Fitting a minibinder to an AraC effector-binding domain-containing protein

A phenylalanine on one of the target's helices was the landmark of this site, lying within reach of three phenylalanines of the starting binder, a 91-residue miniprotein. The target was an AraC effector-binding domain-containing protein from Niastella, possibly just one domain of it.

Target sequence: MKLLLGLMFMLLGVSRFYAIPVKDNYMSTYQDSAKTFIPEKTSLSSFNVLTVADTAFKVEDIGRLLGKGYGELFTYIDKHKLKAGKVMAFYNTPQLPFVFDAAVEVNRLPVGLTGKIKGKKIKGGDAVVVHYQGPYDQIGAAYAAITKWLKENNKKGVAQPFEVYLNDPVTVKDPQQLRTDVYQRIQ

Starting binder sequence: QGGFMVFVEFNLDDPSDGVVYFVRSAGEDEFESKRVPPGPGRSLSDMLREAFERILAAVAADPFLSDEEKRELREAIEEMERRALAAVAAQ

Predicted structure:
């Protein structure tokens, strides 16, 4: 049995990831937290990721399933002598069941991938980012701020929103110090 | 800019792979992958202790971490080590 310690270890310790709808049924029309998180327009370069898809039927399973995916990704990266960059999650659904990709940025895409690990080139372009700080179970405030920003600026979200984890709960004990960048590509 | 991040990977059933750890220093975007190789008379616990010693040294040497951040990271990494060694002992 291979063990990956780090983000995976925190998943055993009750860490939870919430993907909350960017549109429609989540947005509170009045939240001070939405004003606290001010989205910034930015430009993304294209980048490569390896992904493992999964589905969480319970919010409490998201962290465990992400950790399982990262374990598989880091094992592959080491075996194939790739370089790992950002640790990320891409979300396809705004509510349970959450369909998502555990993702790690890599320096190059391998050829001949088979099985559950997929290689993707993420196209660059305009995006909005929220530099969220706080516990993962309150990250919905970042998505609410993005939804409000899109409406106010007459912009549309394109493609999956994604989260970039700047630190992790294994090495950051105070959940208020967890840092997550939330991206929505736009047009 | 990201904070310090670390992953440690080892095989409970086959210590011949050694211990691999991935460290991203504060302010860096990319992980460095490093290995504590197996050797004669070296247990998996020995290799884990060496890996965590190297990780703690990386924290101590990081010029972008405050003294408070270093203390918090040392405590967290020591807990990771305790959990890793407990997993080996439960074999």
């Amino acid at each position: 049995m291979k063990l990956l310690l780090g983000l995976m270890f925190m998943l055993l310790g009750v860490s939870r990831f919430y993907a909350i709808p960017v549109k429609d049924n989540y947005m509170s029309t009045y939240q001070d937290s939405a004003k606290t998180f001010i989205p910034e327009k930015t430009s993304l370069s294209s980048f490569n990721v390896l992904t493992v898809a999964d589905t969480a039927f319970k919010v409490e399973d998201i962290g465990r399933l992400l950790g399982k995916g990262y374990g598989e990704l880091f094992t592959y990266i080491d075996k194939h002598k790739l370089k790992a960059g950002k640790v990320m999650a891409f979300y396809n659904t705004p509510q349970l069941p959450f369909v998502f990709d555990a993702a790690v940025e890599v320096n190059r895409l391998p050829v001949g991938l088979t099985g559950k690990i997929k290689g993707k080139k993420i196209k660059g372009g305009d995006a909005v980012v929220v530099h969220y700080q706080g516990p993962y179970d309150q990250i919905g405030a970042a998505y609410a701020a993005i939804t409000k920003w899109l409406k106010e600026n007459n912009k549309k979200g394109v493609a999956q929103p994604f989260e970039v984890y700047l630190n992790d709960p294994v090495t950051v004990k105070d959940p208020q110090q967890l840092r997550t960048d939330v991206y929505q590509r736009i047009q | 800019q990201g904070g310090f991040m670390v992953f440690v990977e080892f095989n409970l059933d086959d210590p011949s792979d050694g211990v691999v750890y991935f460290v991203r220093s504060a302010g860096e975007d990319e992980f460095e992958s490093k290995r504590v190789p197996p050797g004669p008379g070296r247990s998996l616990s020995d290799m884990l202790r060496e890996a965590f010693e190297r990780i703690l040294a990386a924290v101590a040497a990081d010029p972008f971490l405050s003294d408070e951040e270093k203390r918090e990271l040392r405590e967290a990494i020591e807990e990771m080590e305790r959990r890793a060694l407990a997993a080996v002992a439960a074999q």

All structures were predicted, and effects on binding were judged by scoring their interfaces, so nothing here was measured. The landmark was the target's Phe74, with Asp78 a helical turn away. The binder also reached the target's N-terminal segment and the region around Leu166 and Thr171. Each candidate carried binder substitutions made on the current lead, initially the starting design, and was compared with that lead.

The first candidate carried p.Glu30Thr, at a loop glutamate that rested against the target's Lys83. It was far inferior by the score, and no reliable binding arrangement emerged. A long acidic side chain may suit the neighboring lysine better than a short neutral one, although no salt bridge had been seen there.

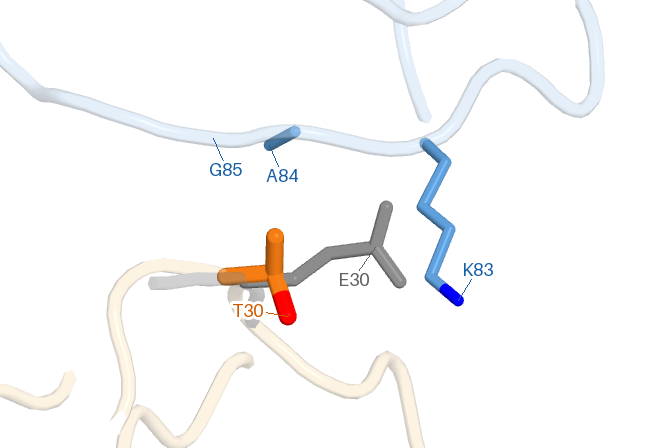
p.Glu30Thr beside the target's Lys83, Ala84 and Gly85, with the old side chain in gray, the new one in orange and target residues in blue. Only one of the repeated predictions is pictured each time, with dashes for its possible hydrogen bonds; only those that persist from model to model count as bonds in the text.

Next came p.Phe7Ile, p.Asp13Glu and p.Asp29Asn. Strand residue Phe7 lay against the target's Leu4, Gly6, Leu7, Phe74 and Val87; Asp13 hydrogen-bonded to the backbone of the target's Met1; and Asp29 grazed target residues 84 to 86. The trio was predicted to destabilize the complex greatly, leaving its geometry uncertain. Isoleucine may have covered too little of that broad nonpolar surface, but its effect was not isolated.

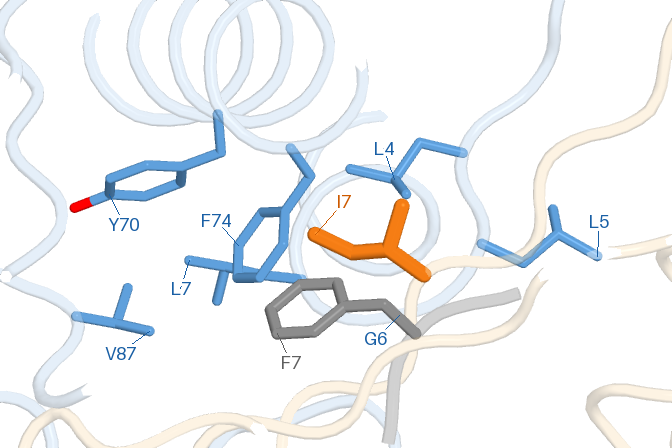
p.Phe7Ile, overlaid on the earlier pose, among target residues including Leu7, Phe74 and Val87.

Another candidate paired p.Phe4Tyr with p.Glu30Asn. Phe4 brushed the target's Thr171, and Glu30 leaned on its Lys83. The pair proved much inferior by the score and could not be placed with confidence. Losing the glutamate might have sufficed, though the tyrosine could have contributed.

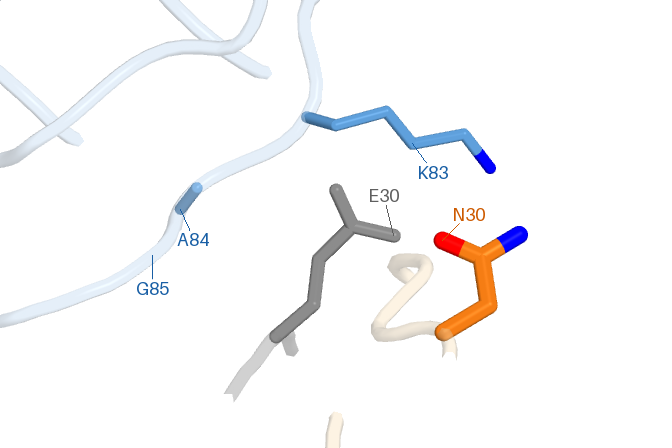
p.Glu30Asn, overlaid on the earlier pose, near the target's Lys83, Ala84 and Gly85.

The substitution p.Phe10Ala altered a loop residue that packed against the target's Leu3 and Leu5 and shared a backbone hydrogen bond with Leu3. Strong destabilization was predicted, with no dependable pose. Alanine can still make backbone bonds, so the likelier loss was the ring covering the two leucines.

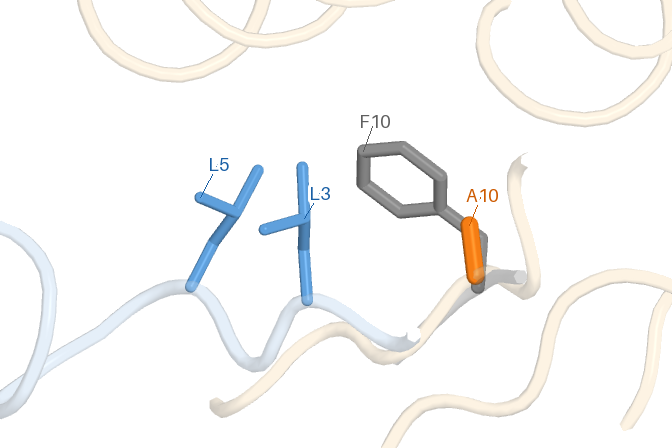
p.Phe10Ala, overlaid on the earlier pose, with the target's Leu3 and Leu5.

In p.Phe31Tyr, a hydroxyl was added to a loop ring that sat against the target's Phe74, Ala84, Gly85 and Val87, anchored by a backbone hydrogen bond to Ala84. By the score this candidate was far inferior, and its placement was unresolved. Burying a hydroxyl without a partner is costly, which may have been the trouble in this nonpolar patch.

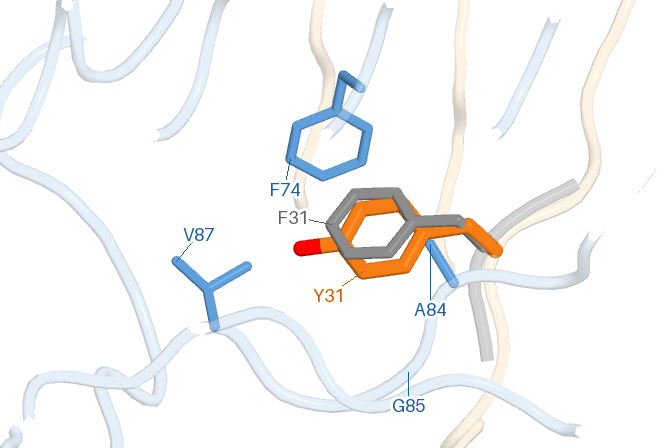
p.Phe31Tyr, overlaid on the earlier pose, with the target's Phe74, Ala84, Gly85 and Val87.

The same ring changed in a candidate combining p.Phe31Trp with p.Asp29Arg, which replaced the aspartate skimming target residues 84 to 86. This was predicted to destabilize the complex, though less drastically. Trp31 kept the old contacts and added a hydrogen bond to the target's Gly85 backbone, while Arg29 formed a salt bridge with the target's Glu105 but approached its like-charged Lys86. Elsewhere the binder's Phe4 and Met5 gained contacts, and its Phe7, Ala76 and Met80 lost some. Repulsion or the bulkier ring may have outweighed the new bonds.

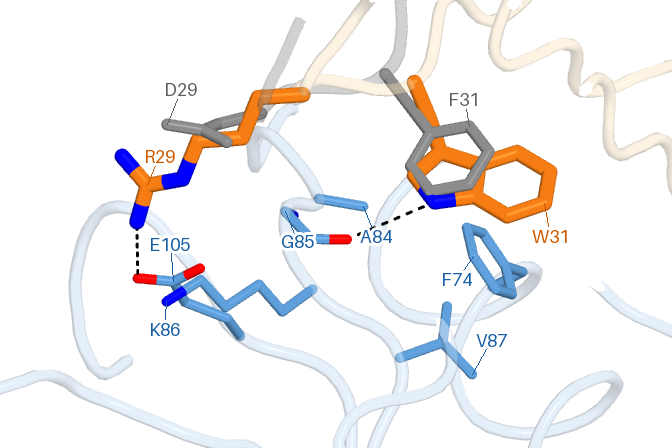
p.Phe31Trp and p.Asp29Arg with target residues including Phe74, Gly85, Lys86 and Glu105.

The substitutions p.Met5Phe, p.Phe22Gln and p.Glu30Lys were tried together. Met5 had touched the target's Asn167, Phe22 its Phe74 and Asp78, and Glu30 its Lys83. The result was greatly inferior by the score, without a trustworthy model of the interface. Removing a ring from Phe74 and putting a positive charge beside Lys83 were both plausible causes.

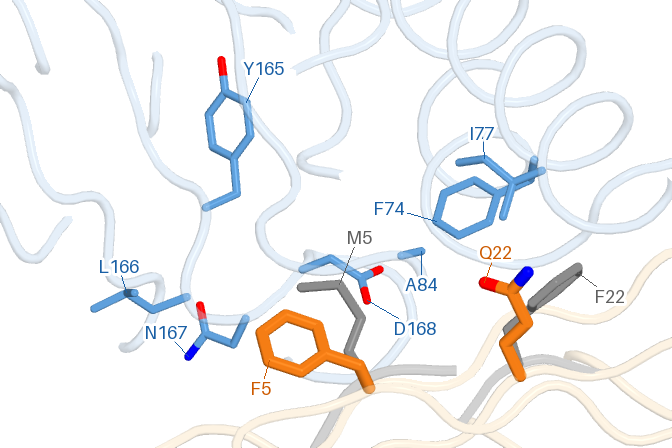
p.Met5Phe and p.Phe22Gln, overlaid on the earlier pose, with target residues including Phe74, Ile77 and Asn167.

Adjacent loop positions changed in p.Asp29Tyr and p.Glu30Asp, where Asp29 made glancing contact with target residues 84 to 86 and Glu30 met Lys83. A large destabilization was predicted, and the binder found no convincing position. Aspartate kept the charge at position 30, hinting that length also mattered, but the tyrosine confounded that reading.

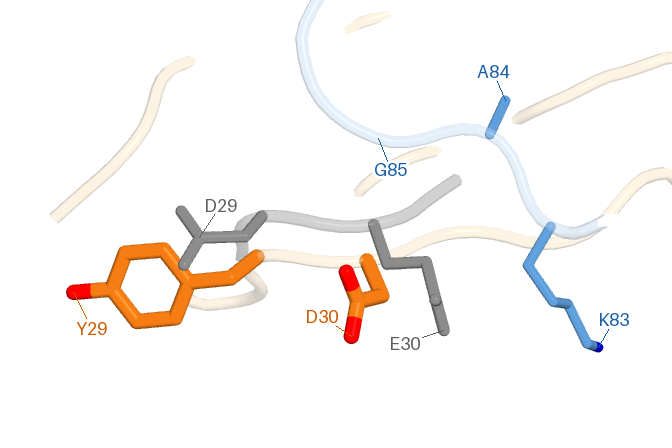
p.Asp29Tyr and p.Glu30Asp, overlaid on the earlier pose, near the target's Lys83, Ala84 and Gly85.

One candidate joined p.Val20Pro, at a strand residue touching the target's Asp78, with p.Leu73Arg, at a helix residue touching its Thr171. It was superior by the score and became the current lead, carrying both substitutions forward. Pro20 only grazed Asp78, and Arg73 still lay against Thr171. The binder's Met5 gained contact with the target's Tyr165, while its Phe7 left the target's Val87. Arginine may suit that polar loop better than leucine, but neither substitution could be credited alone.

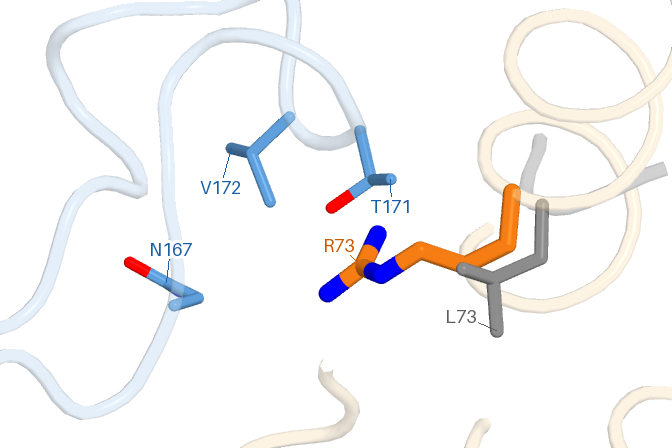
p.Leu73Arg near the target's Asn167, Thr171 and Val172.

Then came p.Phe4Met and p.Pro20Thr. Phe4 lightly touched target residues 166 to 168 and Thr171, and Pro20 lightly touched the target's Asp78. The pair was predicted to destabilize the complex severely. Both new residues remained marginal contacts. The binder's Ser33 gained a hydrogen bond to Asp78, while its Arg35 lost a salt bridge there and moved away from the like-charged target residue Lys81. The broken bridge may have mattered, but these contacts hardly explained so large a drop.

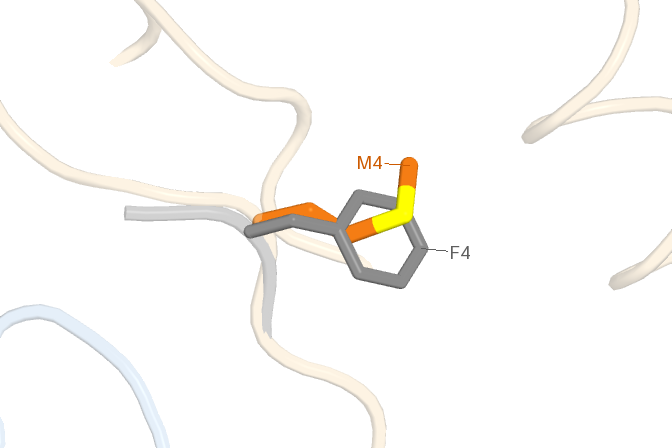
p.Phe4Met, with no target residue close enough to be drawn.

In the pairing of p.Asn11Arg and p.Phe22Leu, the old asparagine had lain against the target's Lys2, and the old ring against its Phe74 and Asp78. The score rated this candidate far inferior, and its docking was doubtful. Arginine might have repelled Lys2, or leucine might have covered Phe74 less fully.

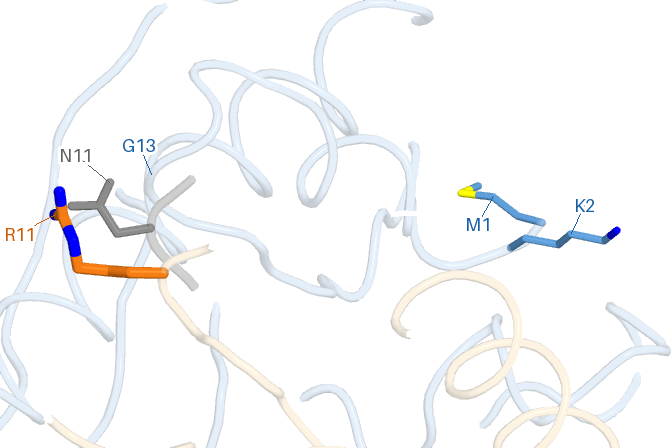
p.Asn11Arg with the target's Met1, Lys2 and Gly13.

The substitution p.Gly2Leu put a side chain on a loop residue that had scarcely reached the target's Leu166 and Arg179. It was predicted to stabilize the complex and was kept in the current lead. Leu2 packed against the target's Lys86. A lysine's stem is hydrocarbon, so leucine probably buried surface that glycine had left open.

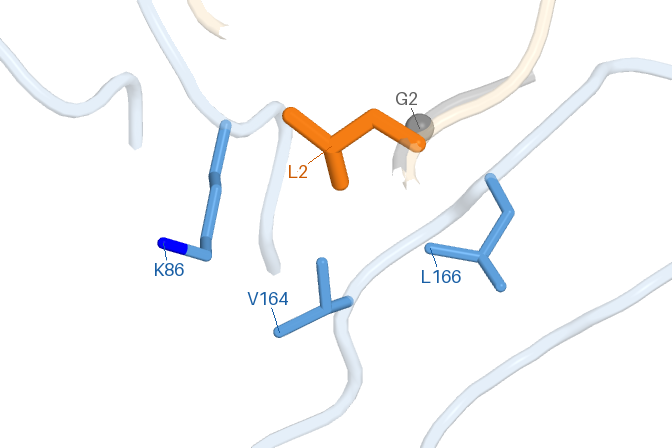
p.Gly2Leu with the target's Lys86, Val164 and Leu166.

With p.Glu32Asp, a strand residue lacking any consistent target contact was shortened. The score was essentially unchanged, and the current lead was retained. Asp32 made no lasting contact either, which probably explained the indifference.

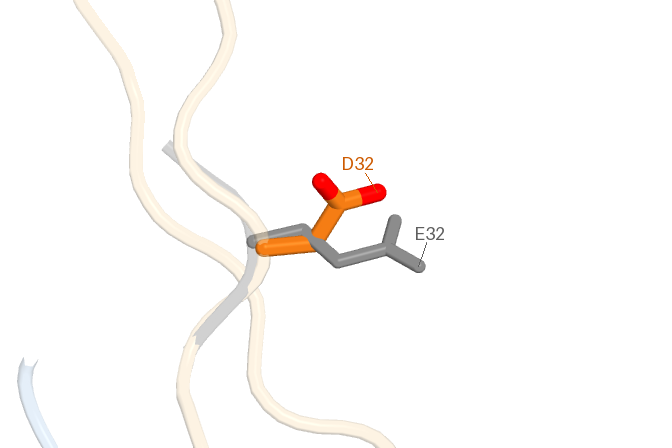
p.Glu32Asp, with no target residue near enough to be shown.

A further candidate combined p.Glu30Gln, beside the target's Lys83, with p.Phe52Asn, at a helix residue that just reached the target's Leu5. The prediction was a heavily destabilized complex of uncertain arrangement. Glutamine kept the length but lost the charge, which may have hurt, and replacing Phe52 could also have disturbed the binder's own fold.

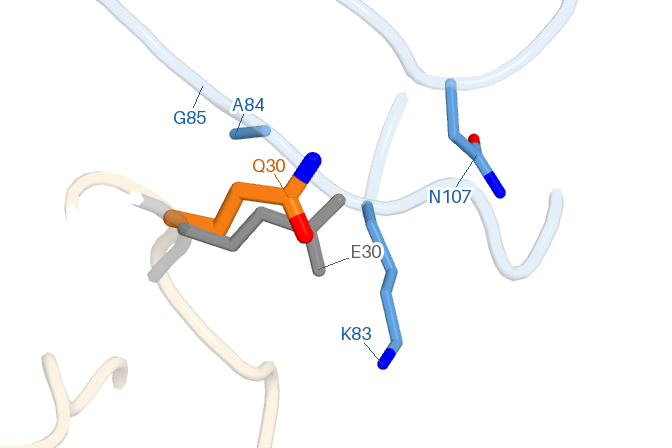
p.Glu30Gln near the target's Lys83, Ala84, Gly85 and Asn107.

Three substitutions, p.Phe4Leu, p.Asn11Asp and p.Arg35Ser, followed. Phe4 skirted the target's Leu166 and Asn167, Asn11 touched its Lys2, and Arg35 formed the salt bridge with its Asp78. Together they were far inferior by the score. Leu4 stayed peripheral, Asp11 still touched Lys2, and the binder's Leu2 gained contact with Leu166, but Ser35 had no stable partner. The missing salt bridge was a likely contributor, although this was the third large drop involving Phe4.

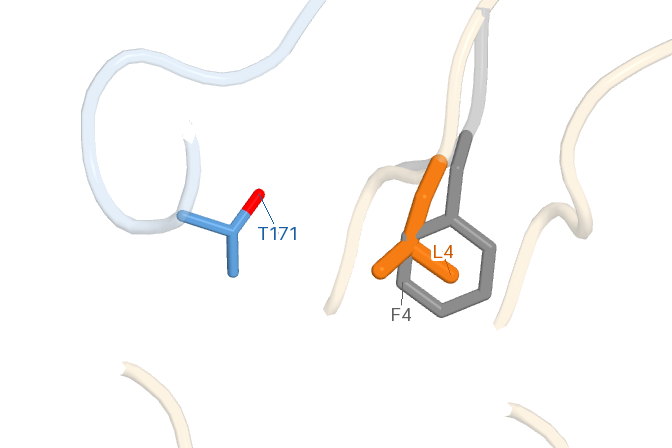
p.Phe4Leu near the target's Thr171.

The set p.Phe7Tyr, p.Phe22Tyr and p.Arg24Leu changed two rings that adjoined the target's Phe74 and an arginine that hydrogen-bonded to the backbone of its Leu166. It was predicted to destabilize the complex sharply, and no credible pose was obtained. The hydroxyls may have been unwelcome in nonpolar surroundings, and leucine's side chain could not donate that hydrogen bond.

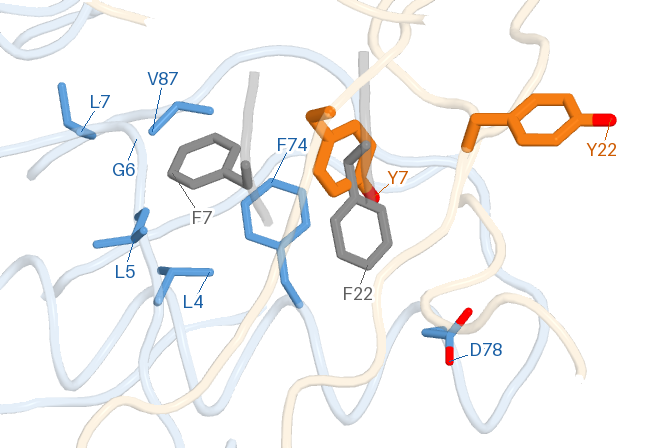
p.Phe7Tyr and p.Phe22Tyr, overlaid on the earlier pose, with target residues including Leu7, Phe74, Asp78 and Val87.

Another set comprised p.Glu9Leu, p.Glu28Ser and p.Ser33Asn. Glu9 touched the target's Leu4 and hydrogen-bonded to its Thr75, Glu28 had no regular partner, and Ser33 hydrogen-bonded to the target's Asp78. This candidate was superior by the score and became the current lead. The pose shifted: Leu9 packed against the target's Phe74, Asn33 kept the bond to Asp78, and Ser28 remained free. The binder's Phe7 traded the target's Leu4 and Leu7 for Tyr70, Pro20 settled against Asp78, Phe22 reached the target's Ile77, and Val8 lost its backbone bond to the target's Leu5. Leucine plausibly extended the nonpolar cluster while removing an acid that had started out near Asp78, but the three effects were not separated.

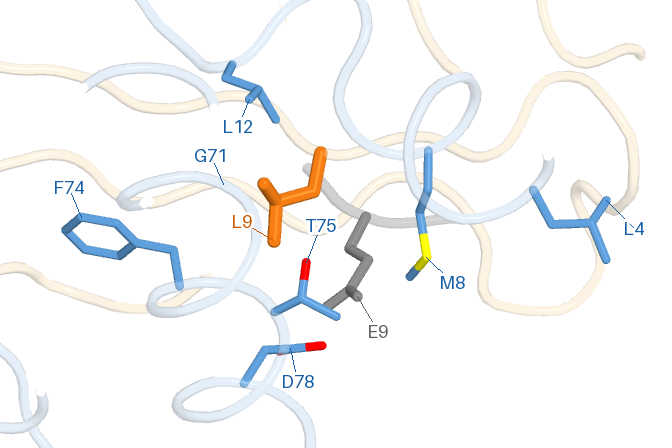
p.Glu9Leu with target residues including Gly71, Phe74, Thr75 and Asp78.

That candidate was the best overall, far superior to the starting design by the score and with a confidently predicted interface. It carried p.Gly2Leu, p.Glu9Leu, p.Val20Pro, p.Glu28Ser, p.Ser33Asn and p.Leu73Arg.

Final binder sequence: QLGFMVFVLFNLDDPSDGVPYFVRSAGSDEFENKRVPPGPGRSLSDMLREAFERILAAVAADPFLSDEEKRERREAIEEMERRALAAVAAQ

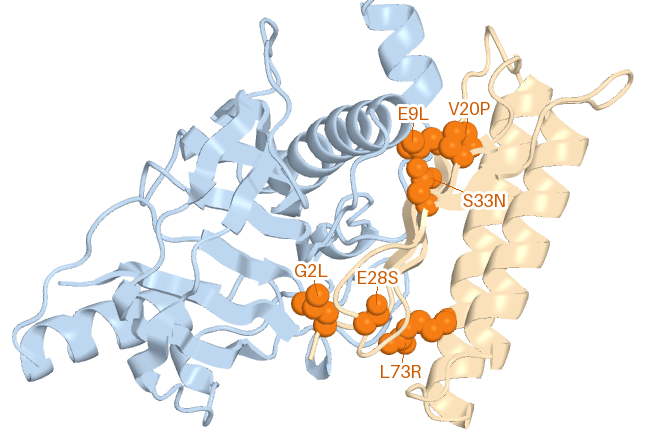
The whole final complex, with the target in pale blue, the binder in pale orange and side chains that differ from the start as orange spheres.

The predictions favored, above all, a nonpolar cluster around the target's Phe74, built from the binder's Phe7, Leu9, Phe22 and Phe31. They favored hydrogen-bond donors and positive charge facing the target's Asp78, supplied by Asn33 and Arg35, along with Glu30 beside the target's Lys83 and Leu2 against its Lys86. The binder's Gly3 and Met5 held target residues 165 to 168, and its helix residues Glu72, Arg73, Ala76 and Met80 met target residues 170 to 173. The clearest changes to avoid, each tested alone, were tyrosine at binder position 31, threonine at 30 and, in the starting pose, alanine at 10. Evidence from combined substitutions also argued, less firmly, against other replacements of Glu30, against altering Phe4, Phe7 or Phe22, and against giving up the salt bridge from Arg35.